Student: The target is a DHFR domain-containing protein from a marine metagenome, or possibly one domain of it: MIAAITLDGFIARSSKDKMEWSLDQHLFKQQTTNHTVFVGSTTAKLLNSLLPNRNLVVVNRNSNPKTLLSSVEEGVCFVAGGARTNLLFFEEITDMFLTPHPLFFKKGLSLFHGGPKKIETKLNKRLRVDSVKDLYQYQYTVK

The starting minibinder is: NEEDEDESPEERREREEHEAQVRALIEENAGDPEKAAGYERYLRLMQGLRMLIPVEILQKALQ

A model of the two together, with the target as the first chain:
């Protein structure tokens, strides 16, 4: 999965958030180019015209993650939110790319819509986001 | 993950010192429930994901 996150653990202010606060959109675009990207309908509307050269697959609560993943021919695909879509794919997520932003929302949508209490991870590396001081993408393996 | 064998003793001390700094910020801000709650949420996030965001960045973001 891939997400921008606040320091208090939110990925959006609400379902209507336009994500103007995110500073890693160029990195997101680079990393997802030529890959399948699973998104919910709200996120798809935000991304549709901005992300050529990738396979956006719109999902909902009735979608089956295992069936969708079995049809992907490339080795790497992304789950790019929102919170309910991240939760839908939770058991299939092998890696997390998270970019903490220097913001506190105080309330909003969490990474997995209040899902699992504990996720065991191994931090593999930090990737500096170009042209943004002190902004890093943290890349984890999910155990 | 406190049981992670890939963490060196120096990395563990750095993480524990950072955690202690964040706990101090929560206590110093007990009179401002929204700030204290913000630091508390960060504490839970950094414990789960082993993030070490500099305290200066935390304070600036919450001011």
């Amino acid at each position: 999965m891939i997400a921008a996150i606040t320091l208090d653990g939110f990925i959006a202010r609400s379902s209507k958030d336009k994500m103007e606060w995110s500073l890693d959109q160029h990195l997101f675009k680079q990393q997802t180019t030529n890959h399948t990207v699973f998104v919910g309908s709200t996120t798809a509307k935000l991304l549709n015209s901005l992300l050529p050269n990738r396979n956006l697959v719109v999902v909902n609560r009735n979608s089956n993650p295992k069936t969708l993943l079995s049809s992907v021919e490339e080795g790497v695909c992304f789950v790019a939110g929102g919170a309910r879509t991240n939760l839908l794919f939770f058991e299939e997520i092998t890696d997390m790319f998270l970019t903490p932003h220097p913001l506190f929302f105080k309330k909003g949508l969490s990474l997995f819509h209040g899902g699992p209490k504990k996720i065991e991870t191994k931090l593999n590396k930090r990737l500096r986001v170009d042209s943004v001081k002190d902004l890093y993408q943290y890349q984890y393996t999910v155990k | 993950n406190e049981e992670d064998e890939d963490e060196s003793p120096e990395e563990r001390r750095e993480r524990e010192e950072h955690e202690a700094q964040v706990r101090a910020l929560i206590e110093e801000n007990a009179g401002d429930p929204e700030k204290a709650a913000g630091y508390e949420r960060y504490l839970r996030l950094m414990q789960g994901l082993r993030m070490l965001i500099p305290v200066e960045i935390l304070q600036k973001a919450l001011q």

Where do they meet?

Tutor: The site combines target strands, including Leu98, Tyr138 and Tyr140, with loops carrying Leu7 to Phe10 and Pro102 to Lys106. The binder faces it mainly with helix 2, the following loop and helix 3. Nothing here is measured in a lab: the structures are computed, and each effect is judged from the predicted interface.

Student: The first trial is L49F, in helix 2. Binder Leu49 rests against target Leu98 and Tyr140, and its backbone hydrogen-bonds to Tyr140. What happens?

Tutor: The mutation is predicted to boost binding. Phe49 keeps those contacts and also reaches target Met96, Leu111 and Thr121, so the larger ring probably fills this mostly hydrophobic patch better. This becomes the working design, against which trials are judged until another replaces it.

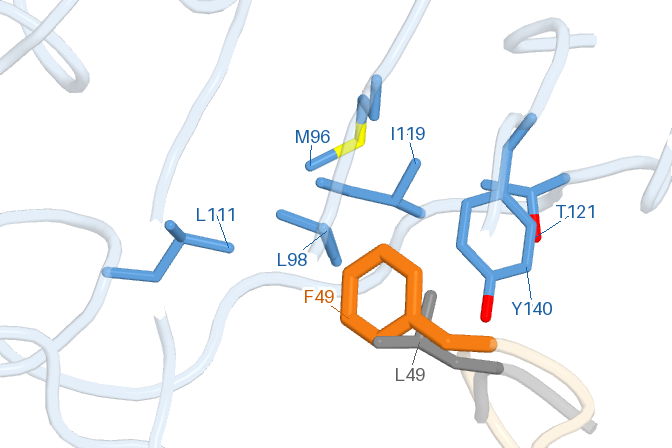
L49F among target Met96, Leu98, Leu111 and Tyr140, with the old side chain gray, the new one orange and target residues blue. Throughout, dashed lines are the polar contacts of just the one model drawn; only those that persist from model to model count as bonds in the text.

Student: What about R50K? Binder Arg50, in the loop, only grazes target Thr121, Leu123, Tyr138 and Tyr140.

Tutor: It is predicted to be neutral. Lys50 hydrogen-bonds to the backbone of target Thr121, but exchanging one long, positive side chain for another seems to matter little. Arg50 stays.

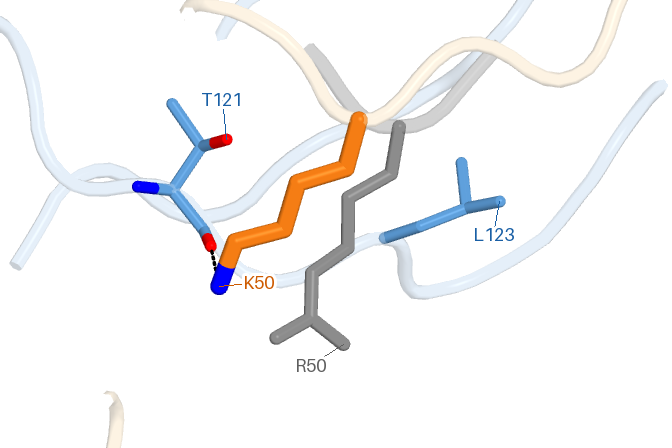
R50K beside target Thr121 and Leu123.

Student: And F49P, replacing the ring that sits against target Met96, Leu98, Leu111, Thr121 and Tyr140?

Tutor: That is predicted to diminish binding sharply, and the binder can no longer be placed reliably. Proline removes the ring and lacks the backbone NH a helix needs, so both packing and local shape probably suffer. Phe49 stays.

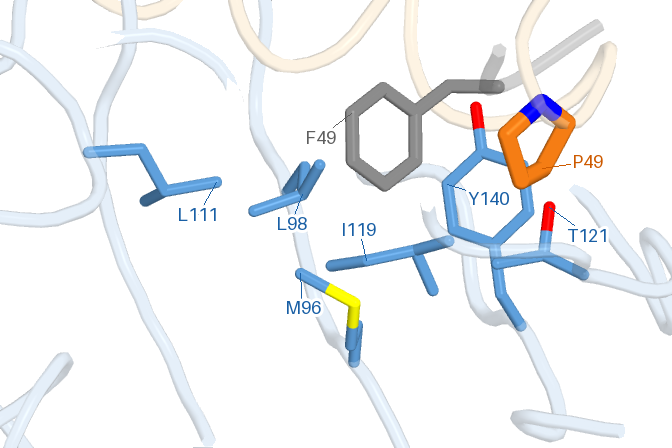
F49P laid onto the earlier design's pose, near target Met96, Leu98, Leu111 and Tyr140.

Student: How does L52I do? Binder Leu52, in the loop, just brushes target Tyr138.

Tutor: The prediction is essentially unchanged, so Leu52 remains. Ile52 is equally peripheral, which may explain why its shape hardly matters, although binder Ile53 loses a contact with target Tyr138.

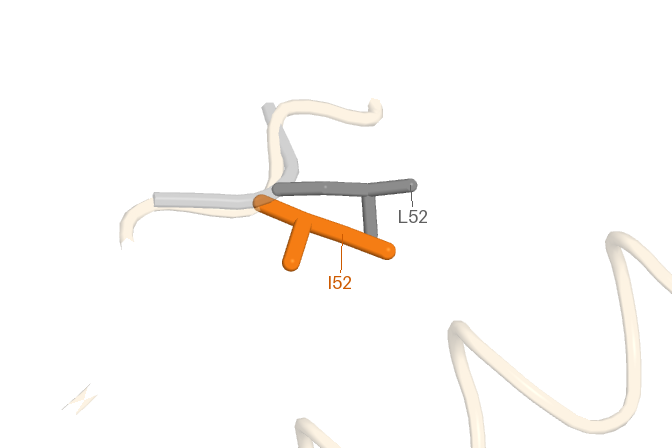
L52I, with no target residue close enough to draw.

Student: What of M51V? Binder Met51, also in the loop, lies against target Pro100 and Tyr138.

Tutor: It comes out level in the prediction and is not adopted. Val51 keeps both partners, apparently enough here, though binder Leu45 loses target Gly9 and binder Ile53 loses target Pro100 and Tyr138.

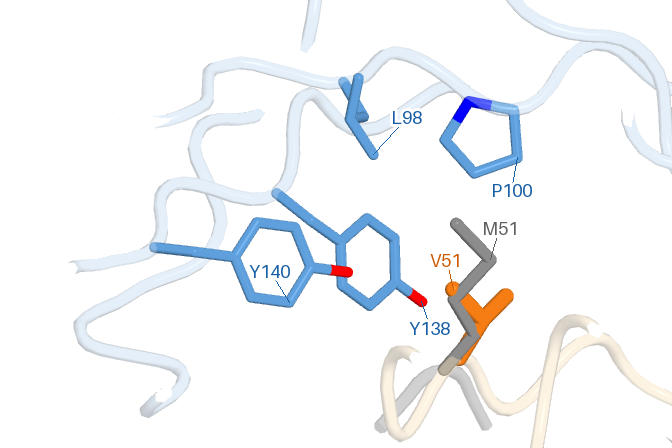
M51V near target Leu98, Pro100, Tyr138 and Tyr140.

Student: L52E puts a charge where leucine skims target Tyr138. What follows?

Tutor: It comes out ahead in the prediction and joins the working design. Glu52 itself still hardly meets the target. Binder Arg50 now touches target Leu123 and forms a backbone hydrogen bond to Tyr140, while binder Phe49 loses its own bond there and binder Ile53 leaves target Tyr138. The benefit may come from the loop resettling, but the contacts don't establish that.

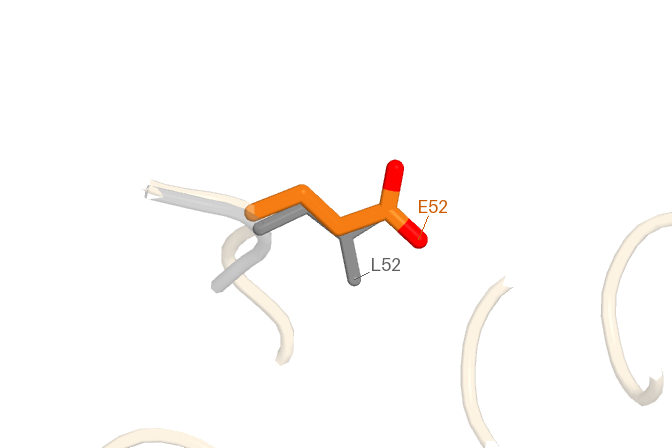
L52E, with no target residue near enough to show.

Student: What about G48Q/E52L/K60R? Binder Gly48, in helix 2, has a backbone hydrogen bond to target Thr121. Glu52 grazes target Tyr138, and Lys60, in helix 3, has no lasting contact.

Tutor: Together they are predicted to be neutral, and none is kept. Gln48 lightly touches target Ile119 and Thr121, Leu52 stays marginal, and Arg60 finds no partner. The backbone bond to target Tyr140 returns from binder Arg50 to Phe49, and binder Met51 gains target Leu98. Gains and losses may cancel.

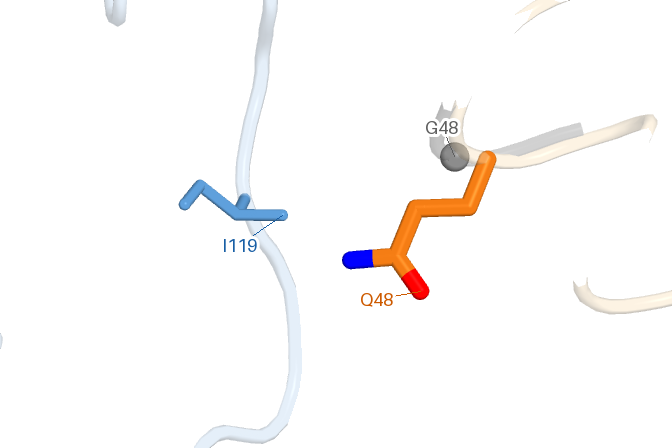
G48Q, one mutation of this trial, beside target Ile119.

Student: And G48Q alone, at the glycine bonded to target Thr121?

Tutor: No real change in binding is predicted. Gln48 leans on target Ile119 and hydrogen-bonds to the backbone of Lys117, seemingly an even trade for the old bond. Gly48 stays.

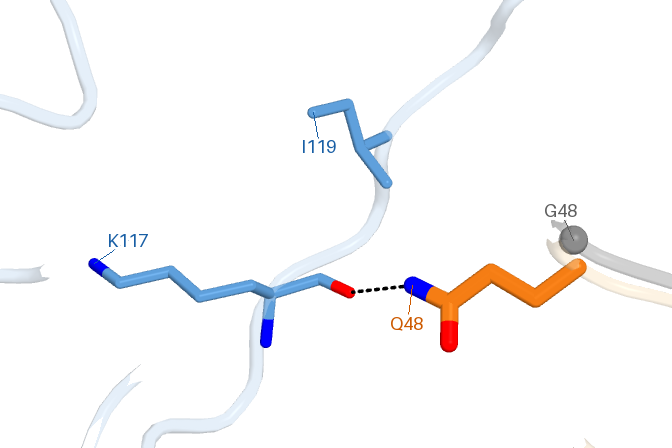
G48Q with target Lys117 and Ile119.

Student: How does A61M fare? Binder Ala61, in helix 3, sits against target Pro102 and Phe104.

Tutor: It is predicted to be strongly deleterious. Met61 meets target Pro100, His101 and Pro102, and the binder shifts. Binder Arg41 gains a salt bridge to target Asp8, among other new contacts, but binder Tyr42 and Leu45 both lose target Leu7. Methionine is probably too long for the space in the original pose, so Ala61 stays.

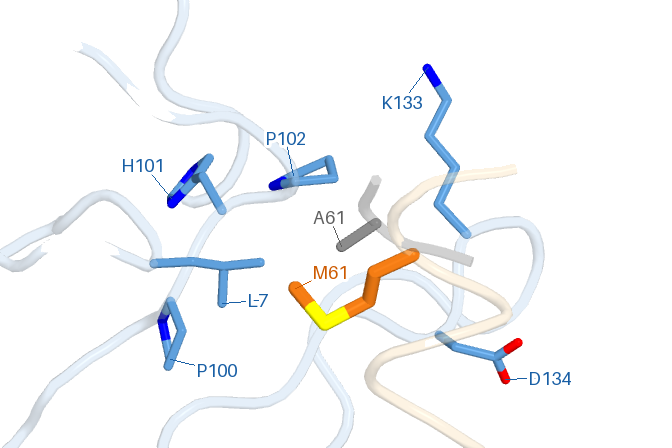
A61M, with the old binder laid onto the new pose, near target Leu7, Pro100, His101 and Pro102.

Student: Take E34R/Y42G/I53L. In helix 2, binder Glu34 forms a salt bridge with target Lys106 and Tyr42 touches target Leu7. Binder Ile53, in the loop, also touches that leucine.

Tutor: This falls far behind in the prediction and is dropped. The pose moves: Arg34 has no stable partner, Gly42 scarcely reaches target Leu7 and Phe104, and Leu53 lies against target Pro100 and Tyr138 instead. The charge reversal, the missing ring and the reduced cover over Leu7 could each contribute, and this trial can't separate them.

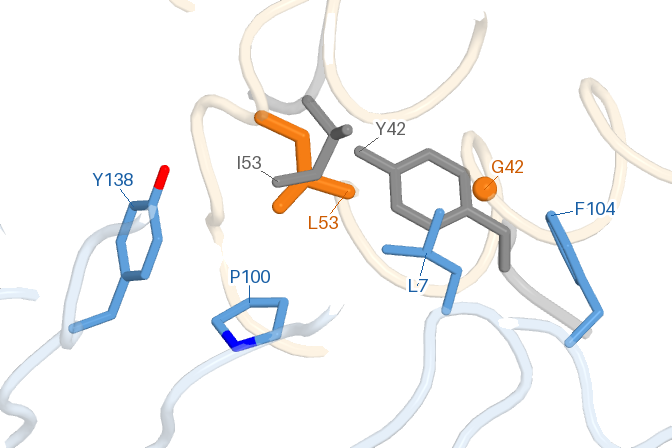
I53L and Y42G near target Leu7, Pro100, Phe104 and Tyr138.

Student: What about N1T/G38Y/L62V? Binder Asn1 has no regular contact, Gly38 in helix 2 grazes target Phe104, and Leu62 in helix 3 rests on that ring.

Tutor: The set is predicted to diminish binding and is left out. Thr1 remains free, Tyr38 contacts target Phe104 and Lys106, Val62 keeps Phe104, and binder Leu45 gains target Ile5. These contacts don't explain the decline or single out a cause.

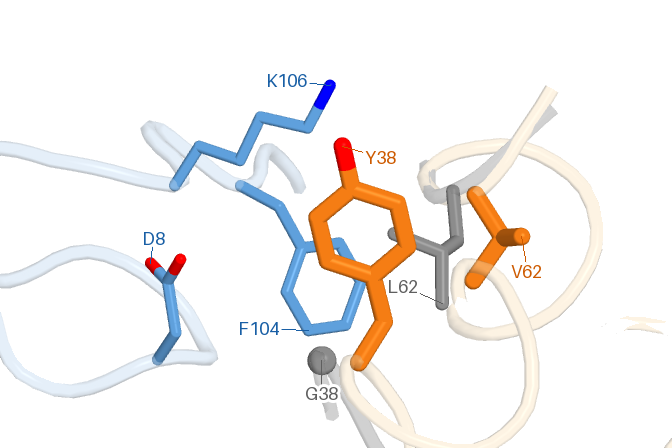
G38Y and L62V near target Asp8, Phe104 and Lys106.

Student: And L62E, changing just that leucine against target Phe104?

Tutor: Predicted binding holds steady, and Leu62 stays. Glu62 touches target Leu103 and makes backbone-to-backbone hydrogen bonds with Pro102 and Phe104. Binder Tyr39 and Gln63 now cover target Phe104, while binder Leu58 replaces Leu45 against target Leu7. That rearrangement may compensate for the lost leucine.

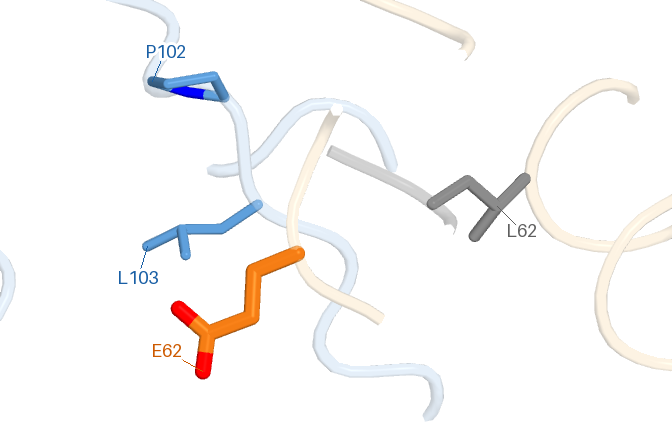
L62E, with the old binder laid onto the new pose, beside target Pro102 and Leu103.

Student: What does M51V do now that Glu52 is its neighbor? Met51 still touches target Pro100 and Tyr138.

Tutor: Here it is predicted to be deleterious, so Met51 stays. Val51 keeps both partners and binder Phe49 regains its bond to target Tyr140. However, binder Leu45 loses target Gly9, Gly48 its bond to target Thr121, and Phe49 its contact with target Leu111. Since the same mutation is neutral beside Leu52, its cost seems to depend on the surrounding loop.

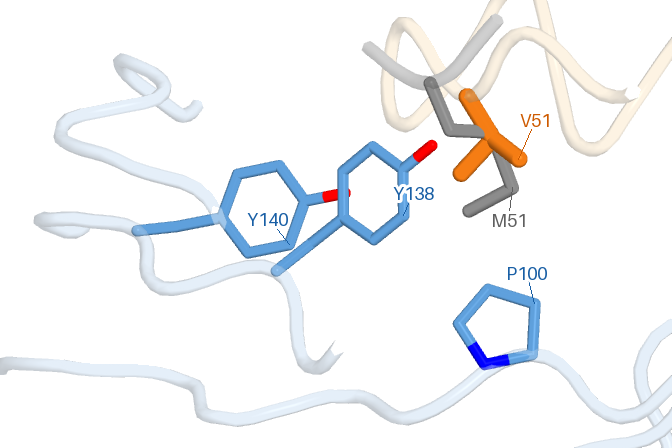
M51V with target Pro100, Tyr138 and Tyr140.

Student: What about I53D, where the binder's isoleucine meets target Leu7?

Tutor: A large loss of binding is predicted, with no dependable placement of the binder. Aspartate would put a charge against a hydrophobic surface, probably shedding water without finding a partner. Ile53 stays.

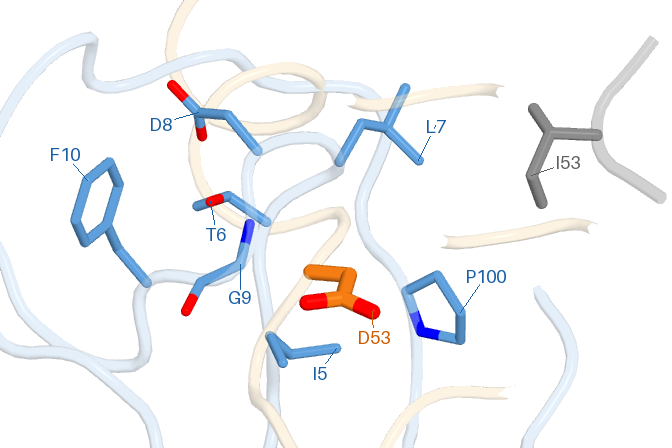
I53D laid onto the earlier design's pose, near target Leu7 and Pro100.

Student: How about M46Y/G48Q/E52L? Binder Met46, in helix 2, has no persistent contact, Gly48 bonds to target Thr121, and Glu52 skims target Tyr138.

Tutor: The combination is predicted to be beneficial and becomes the working design. Gln48 lies against target Ile119 and hydrogen-bonds to its backbone, while Tyr46 makes no steady contact and Leu52 remains peripheral. Binder Met51 gains target Leu98, and the backbone bond to target Tyr140 passes from binder Arg50 to Phe49. G48Q/E52L is neutral alongside K60R, so Tyr46 may help indirectly, but it is never tried alone and the contacts don't show how.

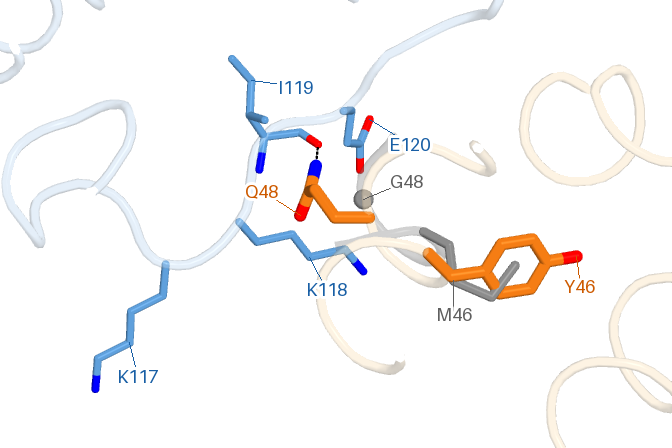
G48Q and M46Y with target Lys117, Lys118, Ile119 and Glu120.

Student: What happens with R41I? Binder Arg41, in helix 2, lies along target Asp8 and Phe10 and hydrogen-bonds to the backbone of Lys106.

Tutor: It comes out behind in the prediction. Ile41 retains only target Asp8, binder Tyr42 loses target Leu7, and binder Gln48 and Phe49 lose their packing against target Ile119. Arginine's reach and polar tip probably both help here, and it stays.

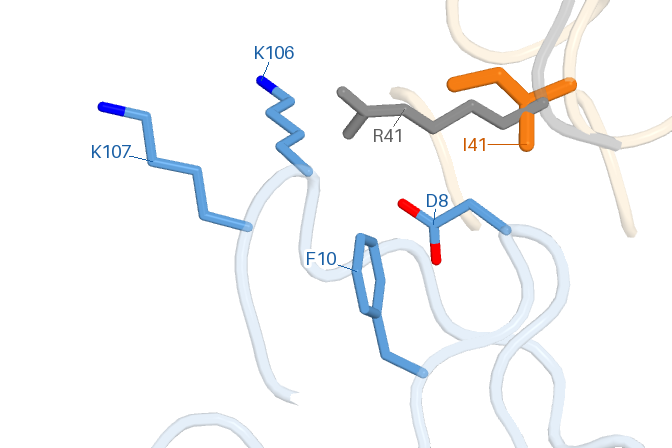
R41I near target Asp8, Phe10, Lys106 and Lys107.

Student: And L45N? Binder Leu45, one helical turn along, covers target Leu7 and Gly9.

Tutor: Weaker binding is predicted, so Leu45 remains. Asn45 makes only glancing contact with target Thr6 through Gly9, and binder Met51 loses target Leu98. A shorter, polar side chain likely covers this surface poorly.

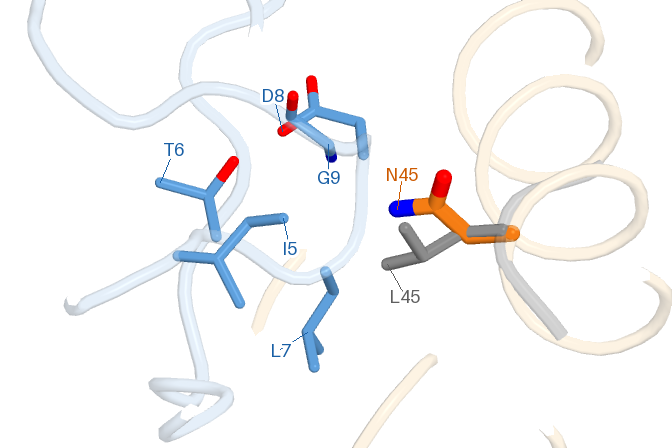
L45N beside target Ile5 through Gly9.

Student: What of I57S? Binder Ile57, in helix 3, now only brushes target Pro102.

Tutor: The predicted effect is negligible. Ser57 has no lasting contact, but there was apparently little to lose. The working design keeps Ile57.

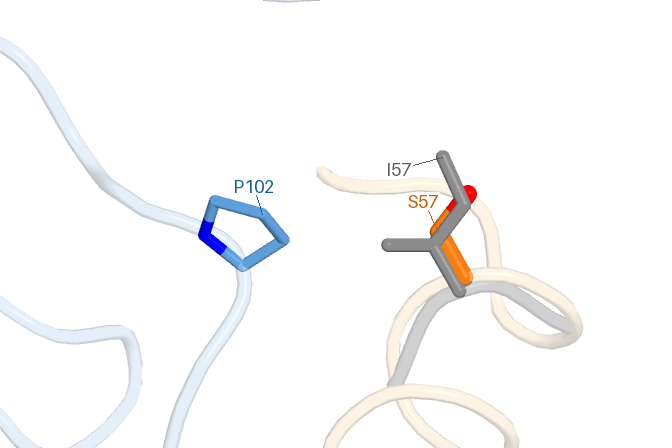
I57S near target Pro102.

Student: How does F49Y do? Binder Phe49 now contacts target Met96, Leu98, Leu111, Ile119, Thr121 and Tyr140, with its backbone bond to Tyr140.

Tutor: The two tie in the prediction, and Phe49 stays. Tyr49 keeps target Met96, Leu98 and Tyr140, including the bond, but loses the others. Binder Gln48 also stops resting on target Ile119, and binder Met51 leaves target Leu98. An aromatic ring on the central residues may be sufficient.

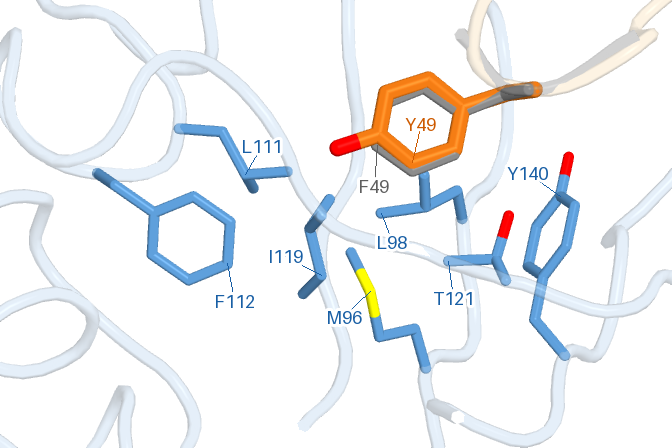
F49Y among target Met96, Leu98, Leu111, Ile119, Thr121 and Tyr140.

Student: Which design is best overall?

Tutor: The one carrying M46Y/G48Q/L49F, with position 52 back at leucine. It is predicted to bind far better than the start, and its modelled interface is confident: NEEDEDESPEERREREEHEAQVRALIEENAGDPEKAAGYERYLRLYQQFRMLIPVEILQKALQ

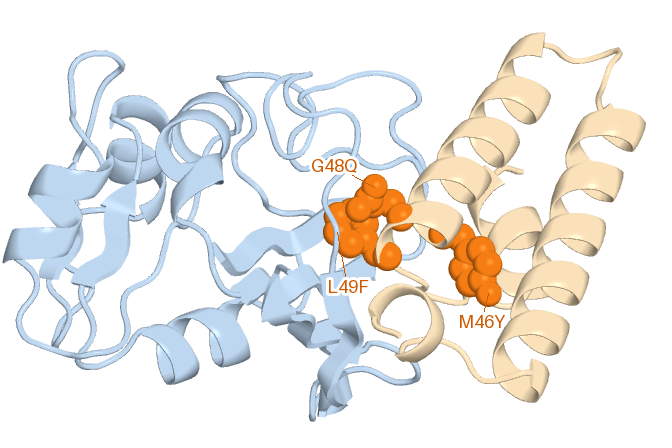
The final complex, with the target pale blue, the binder pale orange and side chains that differ from the start as orange spheres.

Student: So what does this target want from a binder?

Tutor: The predictions favor a hydrophobic core with polar contacts at its edges. Binder position 49 suits an aromatic ring, phenylalanine or tyrosine, against target Met96, Leu98 and Tyr140. Nonpolar Leu45 and Ile53 cover target Leu7, alongside Tyr42, and Met51 is the safer choice against target Pro100 and Tyr138. Position 61 favors a small side chain by target Pro102 and Phe104.

At the edges, binder Arg41 supplies length and a hydrogen bond to the backbone of target Lys106. Binder Glu34 pairs with that lysine's charge, though it is never changed alone, and Tyr46 and Gln48 are supported only as part of a combination. Binder positions 50, 52, 57 and 62 tolerate the substitutions tried singly.

The predictions argue against proline at 49, aspartate at 53, asparagine at 45, isoleucine at 41 and a bulky residue such as methionine at 61. They also favor judging each mutation among its neighbors, since extra contacts alone do not ensure stronger predicted binding.